Student: The target is a DUF1508 domain-containing protein from Bacteroidota: MKKPTYTIIEHEDGFNLRLLNENDELILGSTNYTTFKECEKFLATLKVHMCFQTNFCRTKNAKGKFGFEIRTCWDDLIAISNQYETRNEREEAMLEAFDSNKKAVFIYGKHPIQKPISLMHCA

The starting nanobody, numbered sequentially along its chain, is: EVQLQASGGGFVQPGGSLRLSCAASGYTFSRYSIGWFRQAPGKEREFVSAINGGSGGGTYYADSVKGRFTISRDNSKNTVYLQMNSLRAEDTATYYCAPFFPFALEYGLDLEDYWGQGTQVTVSS

The two are predicted to dock like this:
Amino acid sequence: MKKPTYTIIEHEDGFNLRLLNENDELILGSTNYTTFKECEKFLATLKVHMCFQTNFCRTKNAKGKFGFEIRTCWDDLIAISNQYETRNEREEAMLEAFDSNKKAVFIYGKHPIQKPISLMHCA
Amino acid sequence: EVQLQASGGGFVQPGGSLRLSCAASGYTFSRYSIGWFRQAPGKEREFVSAINGGSGGGTYYADSVKGRFTISRDNSKNTVYLQMNSLRAEDTATYYCAPFFPFALEYGLDLEDYWGQGTQVTVSS
């Protein structure tokens, strides 16, 4: 049975982390870091914060999509979730994130450049 | 809640310079990677430049602005700057700053709640 993964992806000029579920679907991800070492330290920090449900902050965006954020006790944003169509899906994803944090295996991957950042569309 | 406020736009002649500012209110800004994006009328928003948070401080530039624009940050003022030199007519756009999450862009997530109002830059043609 496949396990959830914490995956560090290298792209052109940096590294970022994402948590994927057992089906390789996005749960949440990080901001960008210059070095692998910084991203690795971030993973350790994220895992500790995700042990506490009070660090999970629910969101609803202007288009009505549901999500959540992981924040520190100083209200610093450290990760953002995927976006969900229903409140129920968001709640299930929060539970999945909490449980996956305990079980996830670490993977380092080199992400193929599908499109340079300069050409990506913004939502 | 963090609010990112872009400012410093204006009207300038070709070859001129402007410095844009992106300021946060409310809490510590130094941990966020911040990106600049722009949108000209009738066009999609495009990436311009980004600066990583934390100790790394890495910077990124679109090819169209490399060598002309410089991104920097002053964490004591919770502000990121975009110094724009040698401006051209094609740089005319509304400029926005936002938290920089490349993974979210790859997955097509809607980041509009993290984007503030833009600032208009107009280069005469």
């Amino acid at each position: 049975m496949k396990k959830p993964t914490y995956t560090i992806i290298e792209h052109e000029d940096g590294f970022n982390l994402r948590l994927l579920n057992e089906n390789d679907e996005l749960i949440l991800g990080s901001t960008n870091y210059t070095t692998f070492k910084e991203c690795e330290k971030f993973l350790a920090t994220l895992k500790v914060h995700m042990c506490f449900q009070t660090n999970f902050c629910r969101t609803k965006n202007a288009k009505g999509k549901f999500g959540f954020e992981i924040r520190t006790c100083w209200d610093d944003l450290i990760a953002i979730s995927n976006q969900y169509e229903t409140r129920n899906e968001r709640e299930e994803a929060m539970l999945e994130a909490f449980d996956s944090n305990k079980k996830a295996v670490f993977i380092y991957g080199k992400h193929p450049i599908q499109k340079p950042i300069s050409l990506m569309h913004c939502a | 809640e963090v609010q990112l406020q872009a400012s410093g736009g204006g009207f300038v002649q070709p070859g001129g310079s402007l410095r844009l500012s992106c300021a946060a209110s409310g809490y510590t800004f130094s941990r966020y990677s911040i990106g600049w994006f722009r949108q000209a009328p009738g066009k999609e928003r495009e990436f311009v430049s980004a600066i990583n948070g934390g100790s790394g401080g890495g910077t990124y530039y679109a090819d169209s602005v490399k060598g002309r624009f410089t991104i920097s940050r002053d964490n004591s003022k919770n502000t990121v700057y975009l110094q724009m030199n040698s401006l051209r007519a094609e740089d005319t756009a509304t400029y926005y700053c936002a938290p920089f999450f490349p993974f979210a862009l790859e997955y097509g997530l809607d980041l509009e709640d993290y984007w503030g109002q833009g600032t208009q830059v107009t280069v005469s043609s």

Tutor: All the structures and outcomes we discuss are computed predictions, not laboratory measurements.

Student: What happens with T28K, S33D, E112I and D113S in the binder?

Tutor: In CDR1, T28 grazes the target's D76, and S33 hydrogen-bonds to its T31 and N32 backbone. In CDR3, E112 brushes target K63, while D113 rests on N61 and bonds to the A62 backbone. Predicted affinity decreases sharply, and no reliable pose emerges. No single mutation can be blamed, and the starting design remains our template, the best so far.

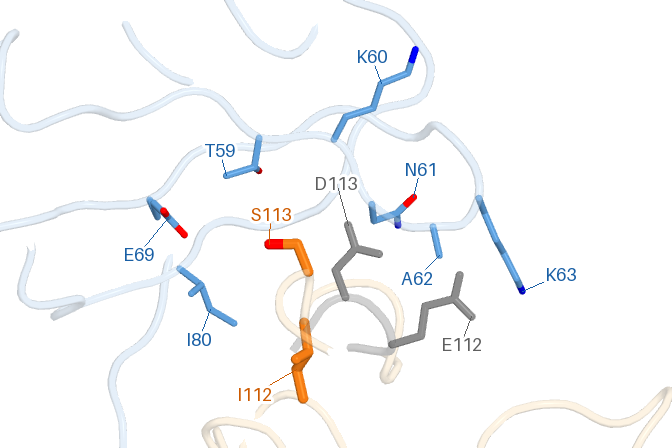
D113S and E112I near target N61, A62 and K63, with old side chains gray, new ones orange and target residues blue. These views use one predicted model apiece and draw its polar contacts as dashes; the description keeps to bonds found in a majority of the models.

Student: What about Y32I, S33A, G53P and L105W?

Tutor: Binder Y32 lies against target L77 and bonds to its backbone, and S33 bonds to target T31 and N32. G53 in CDR2 has no stable partner, and L105 in CDR3 skims target M120. The result is a predicted gain. I32 now packs against target T31, A33 bonds to T31 through its backbone, P53 meets Y33, and W105 lies on K115 and M120. Added nonpolar contact may outweigh the hydrogen bonds given up, though the credit cannot be divided. All four mutations enter the template.

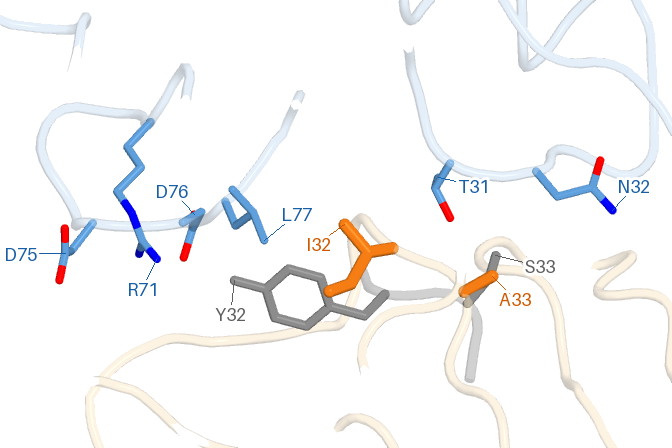
Y32I and S33A beside target T31, N32 and L77.

Student: How do T28S, G56K, P102I and L111E fare?

Tutor: T28 and CDR2's G56 lightly touch target D76 and T34, respectively. In CDR3, P102 sits against target N32 and M120, and L111 against I80. This candidate shows a large predicted loss, with its placement uncertain. Removing proline's rigidity or putting a charge beside I80 could each contribute.

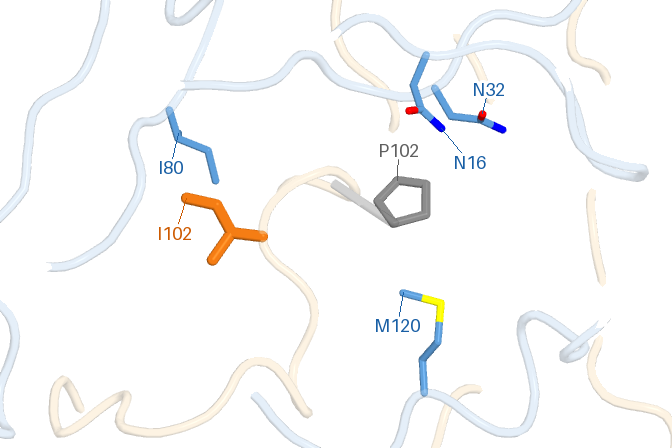
P102I overlaid on the template's pose, near target N32 and M120.

Student: And G26Q, P99Y, L109F and E112G?

Tutor: G26 in CDR1 and P99 in CDR3 make no lasting contact. L109 leans on target N82 and Q83, and E112 just reaches K63. Predicted affinity decreases steeply, leaving no dependable pose. Three of these mutations add or remove glycine or proline, so altered loop shape is a possible cause.

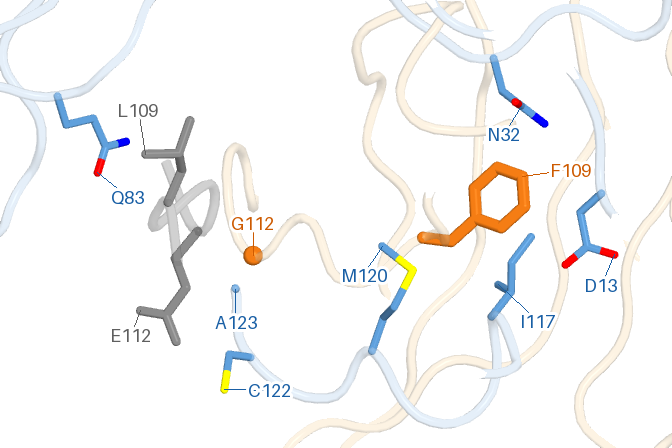
L109F and E112G overlaid on the template's pose, with target Q83, C122 and A123.

Student: What does F103E do alone?

Tutor: The ring of CDR3's F103 covers target L26, G29, S30 and I80. Replacing it brings a large predicted loss. The binder shifts, and E103 forms a salt bridge with target R18 and a hydrogen bond to N16, keeping L26 but leaving G29, S30 and I80. The new polar contacts apparently cannot replace a broad ring on this largely nonpolar patch.

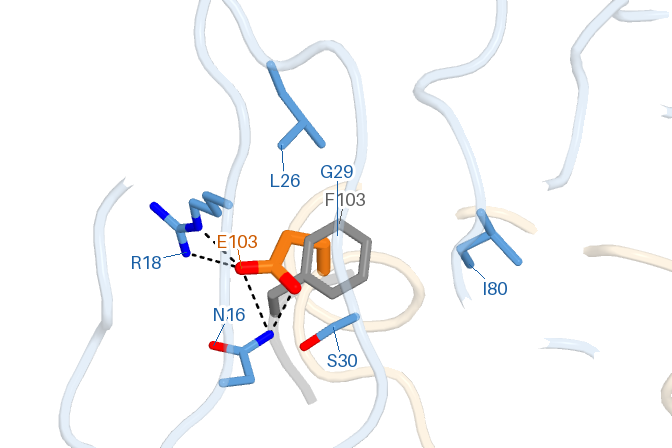
F103E among target N16, R18, L26, G29, S30 and I80.

Student: Suppose we combine T28R, N52Q, P102A and F103M.

Tutor: T28 grazes target D76, while N52 in CDR2 bonds to target N32 and T34 and packs against N32 and Y33. P102 touches target N32 and M120, and F103 covers the patch just described. Predicted affinity decreases greatly, and no trustworthy pose is found. Several closely fitted side chains change together, so the cause is unresolved.

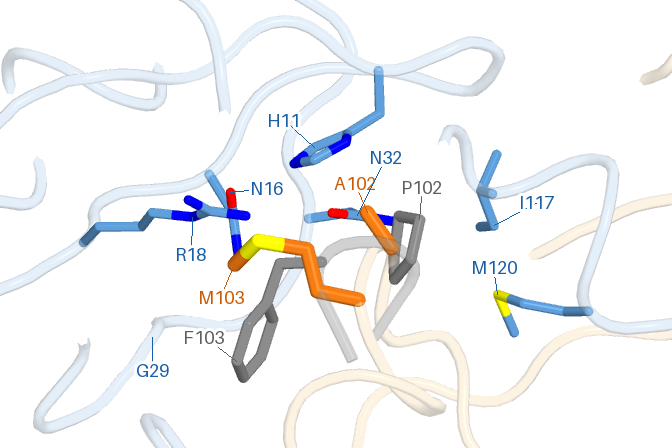
F103M and P102A near target R18, G29, N32 and M120.

Student: Where do F101I, Y107E, D110Y and E112V lead?

Tutor: All lie in CDR3. F101 nestles among target S30, T31, L77 and I80, and Y107 rests on L26. D110 pairs with target K63, touches A123 and bonds through its backbone to Q83, while E112 brushes K63. The predicted loss is large, with no settled pose. Giving up the F101 and Y107 rings and both acids near K63 plausibly adds up.

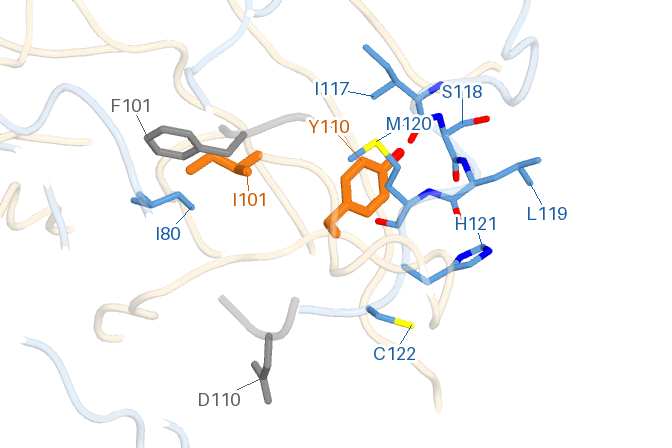
F101I and D110Y overlaid on the template's pose, with target I80, M120 and C122.

Student: What about just F100A?

Tutor: F100 in CDR3 packs against target I117 and M120, and its backbone bonds to T31. Predicted affinity decreases markedly, and the binder cannot be placed with confidence. Alanine could still make that backbone bond, so the bulky ring probably matters, perhaps by filling space or supporting the loop.

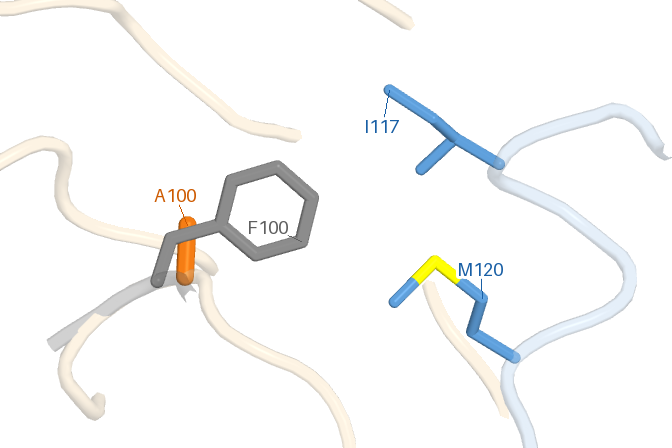
F100A overlaid on the template's pose, beside target I117 and M120.

Student: How does E106W turn out?

Tutor: CDR3's E106 forms a salt bridge with target R18. The candidate gives a large predicted loss. W106 finds no steady partner, the pose shifts, and binder F103 loses touch with target S30. The charge pair likely helps position this loop in a way that bulk cannot.

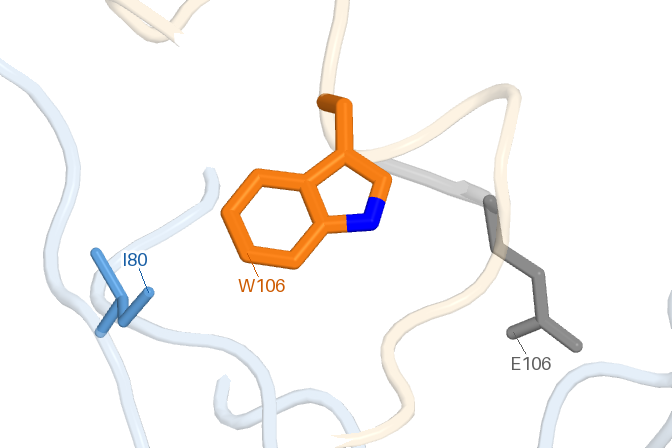
E106W with target I80, the template overlaid on the new pose.

Student: And E106P, Y107F, L109N and D110E together?

Tutor: E106 and D110 pair with target R18 and K63, respectively. Y107 lies on target L26, and L109 on N82 and Q83. Predicted affinity decreases heavily, without a credible pose. Losing the R18 salt bridge again is one plausible cause, but the milder Y107F and D110E cannot be judged separately.

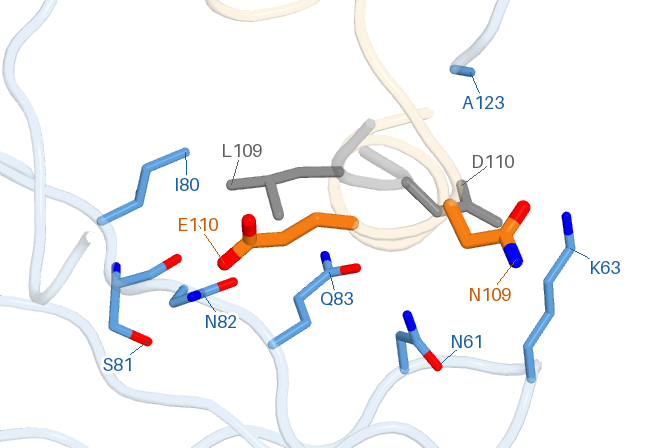
D110E and L109N overlaid on the template's pose, near target K63, N82 and Q83.

Student: What does Y107R do by itself?

Tutor: Y107 lays its ring against target L26. Arginine here produces a large predicted loss and no convincing pose. A flexible, charged chain probably covers leucine poorly, and the target's nearby R18 may repel it.

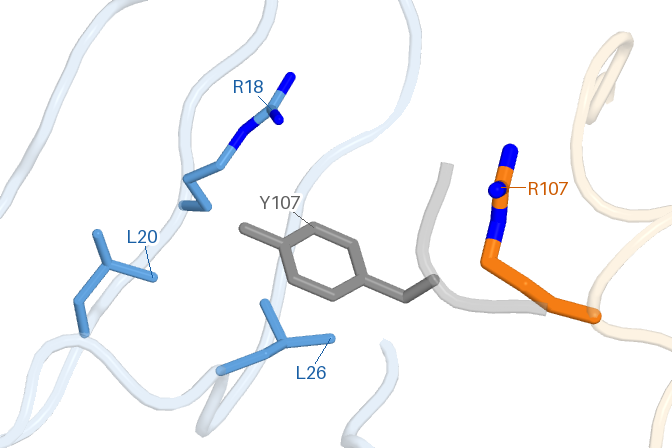
Y107R overlaid on the template's pose, near target R18, L20 and L26.

Student: And Y107K?

Tutor: This replaces the same ring on target L26. Again predicted affinity decreases sharply, and the placement is unreliable. Both substitutions suggest a preference for an uncharged ring, though they cannot separate losing the ring from gaining a charge.

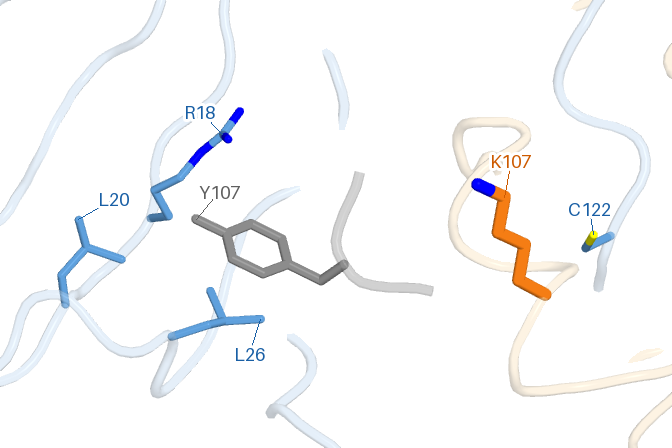
Y107K overlaid on the template's pose, near target R18, L20 and L26.

Student: What comes of N52V?

Tutor: N52 bonds to target N32 and T34 while nestling against N32 and Y33. A large predicted loss follows, with no secure pose. Valine is similar in size but branched and unable to form side-chain hydrogen bonds, which suggests this site wants a compact polar group.

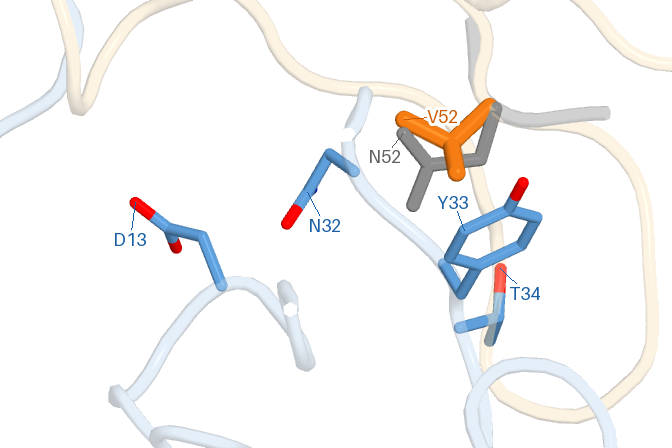
N52V overlaid on the template's pose, beside target D13, N32, Y33 and T34.

Student: How about F100Y?

Tutor: F100 has its ring on target I117 and M120 and its backbone bonded to T31. Predicted affinity increases. Y100 keeps the backbone bond and adds a hydrogen bond to target D13, although it no longer packs against I117 or M120. Binder R31 also gains contact with target T72 and I78. Tyrosine likely helps by preserving the ring while offering the acidic D13 a hydroxyl. F100Y joins the template.

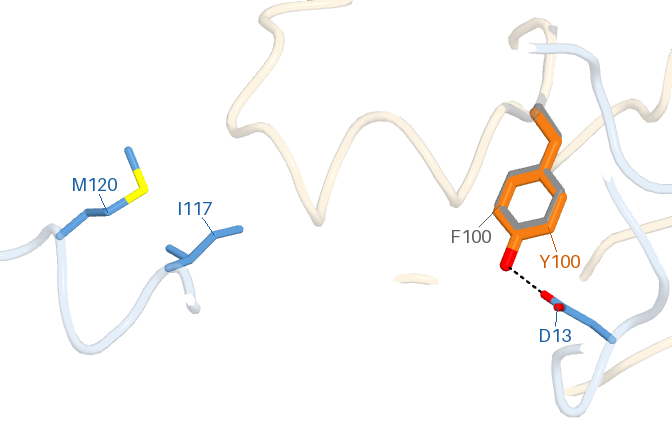
F100Y with target D13, I117 and M120.

Student: What happens with I32S, N52L, F103Y and D113E?

Tutor: In this template, I32 touches target T31 and L77, and N52 bonds to the D13 backbone and T34. F103 covers target L26, G29, S30 and I80, while D113 rests on N61 and A62, bonding to the latter's backbone. The predicted loss is large. Y103 gains bonds to the backbones of target G29 and I80, but S32 only grazes L77, L52 packs without hydrogen bonds, and E113 retains only N61. Binder R31 also leaves target T72, D76 and I78. These losses may outweigh the new bonds, so F103Y's own effect is unknown.

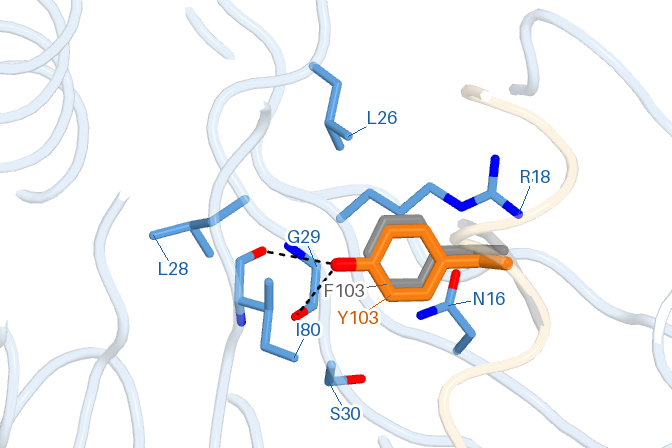
F103Y among target L26, G29, S30 and I80.

Student: What does A104L change?

Tutor: A104 in CDR3 has no steady contact with the target. With leucine, predicted affinity decreases, though less severely than for the previous candidate. L104 reaches target I80, but binder L111 loses that same partner, and binder R31 and I32 lose their packing on D76 and L77. The added bulk seems to displace existing contacts.

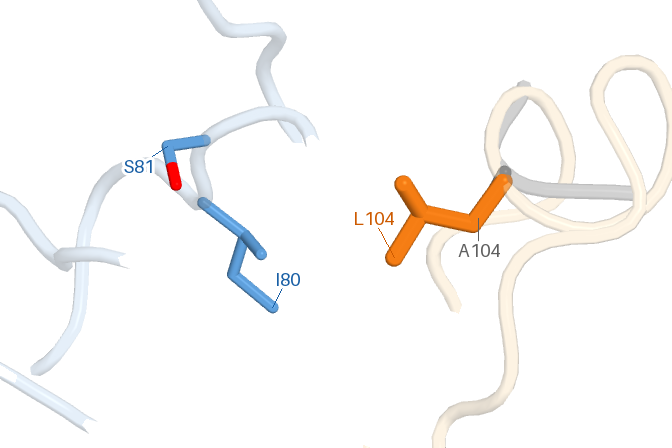
A104L beside target I80 and S81.

Student: And I32V, G54E, P99R and E106D?

Tutor: I32 packs against target T31 and L77, CDR2's G54 skims target E38, and P99 has no stable partner. E106 bonds to target H11 and pairs with R18. The outcome is a large predicted loss with no reliable pose. E54 might be repelled by E38, or the shorter D106 might reach R18 poorly, but neither is tested alone.

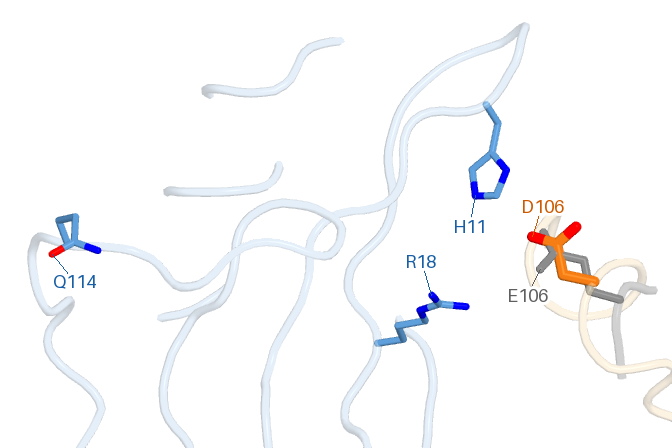
E106D near target H11, R18 and Q114.

Student: Which design is best overall?

Tutor: The template carrying Y32I, S33A, G53P, F100Y and L105W has a confidently modelled interface and a large predicted gain over the start: EVQLQASGGGFVQPGGSLRLSCAASGYTFSRIAIGWFRQAPGKEREFVSAINPGSGGGTYYADSVKGRFTISRDNSKNTVYLQMNSLRAEDTATYYCAPYFPFAWEYGLDLEDYWGQGTQVTVSS

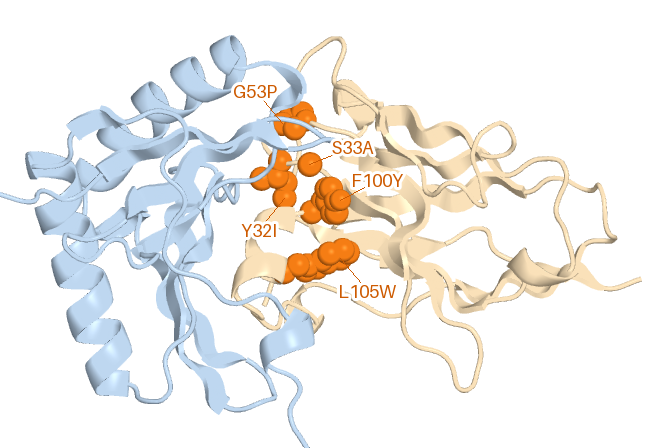
The final complex, with the target pale blue, the binder pale orange and side chains that differ from the start as orange spheres.

Student: What does this target want from a binder?

Tutor: The predictions favor an aromatic CDR3, with tyrosine at 100 bonding to target D13, F103 covering target L26, G29, S30 and I80, and Y107 resting on L26. They also favor the acidic E106 facing target R18 and the compact, polar N52 beside target N32 to T34. Single mutations support each of these choices.

The evidence is less direct for binder I32, A33, P53 and W105, which are favored only as a group. Binder F101 on target L77 and I80, P102 on N32, D110 paired with K63 and D113 bonded to A62 also carry the interface, but none is changed alone.

The predictions argue against stripping the ring from binder position 100, putting an acid at 103 or a positive charge at 107, replacing the polar groups at 52 and 106 with hydrophobic ones, and crowding 104. They favor additions that preserve the existing rings and salt bridges, since a new contact can cost more than it brings.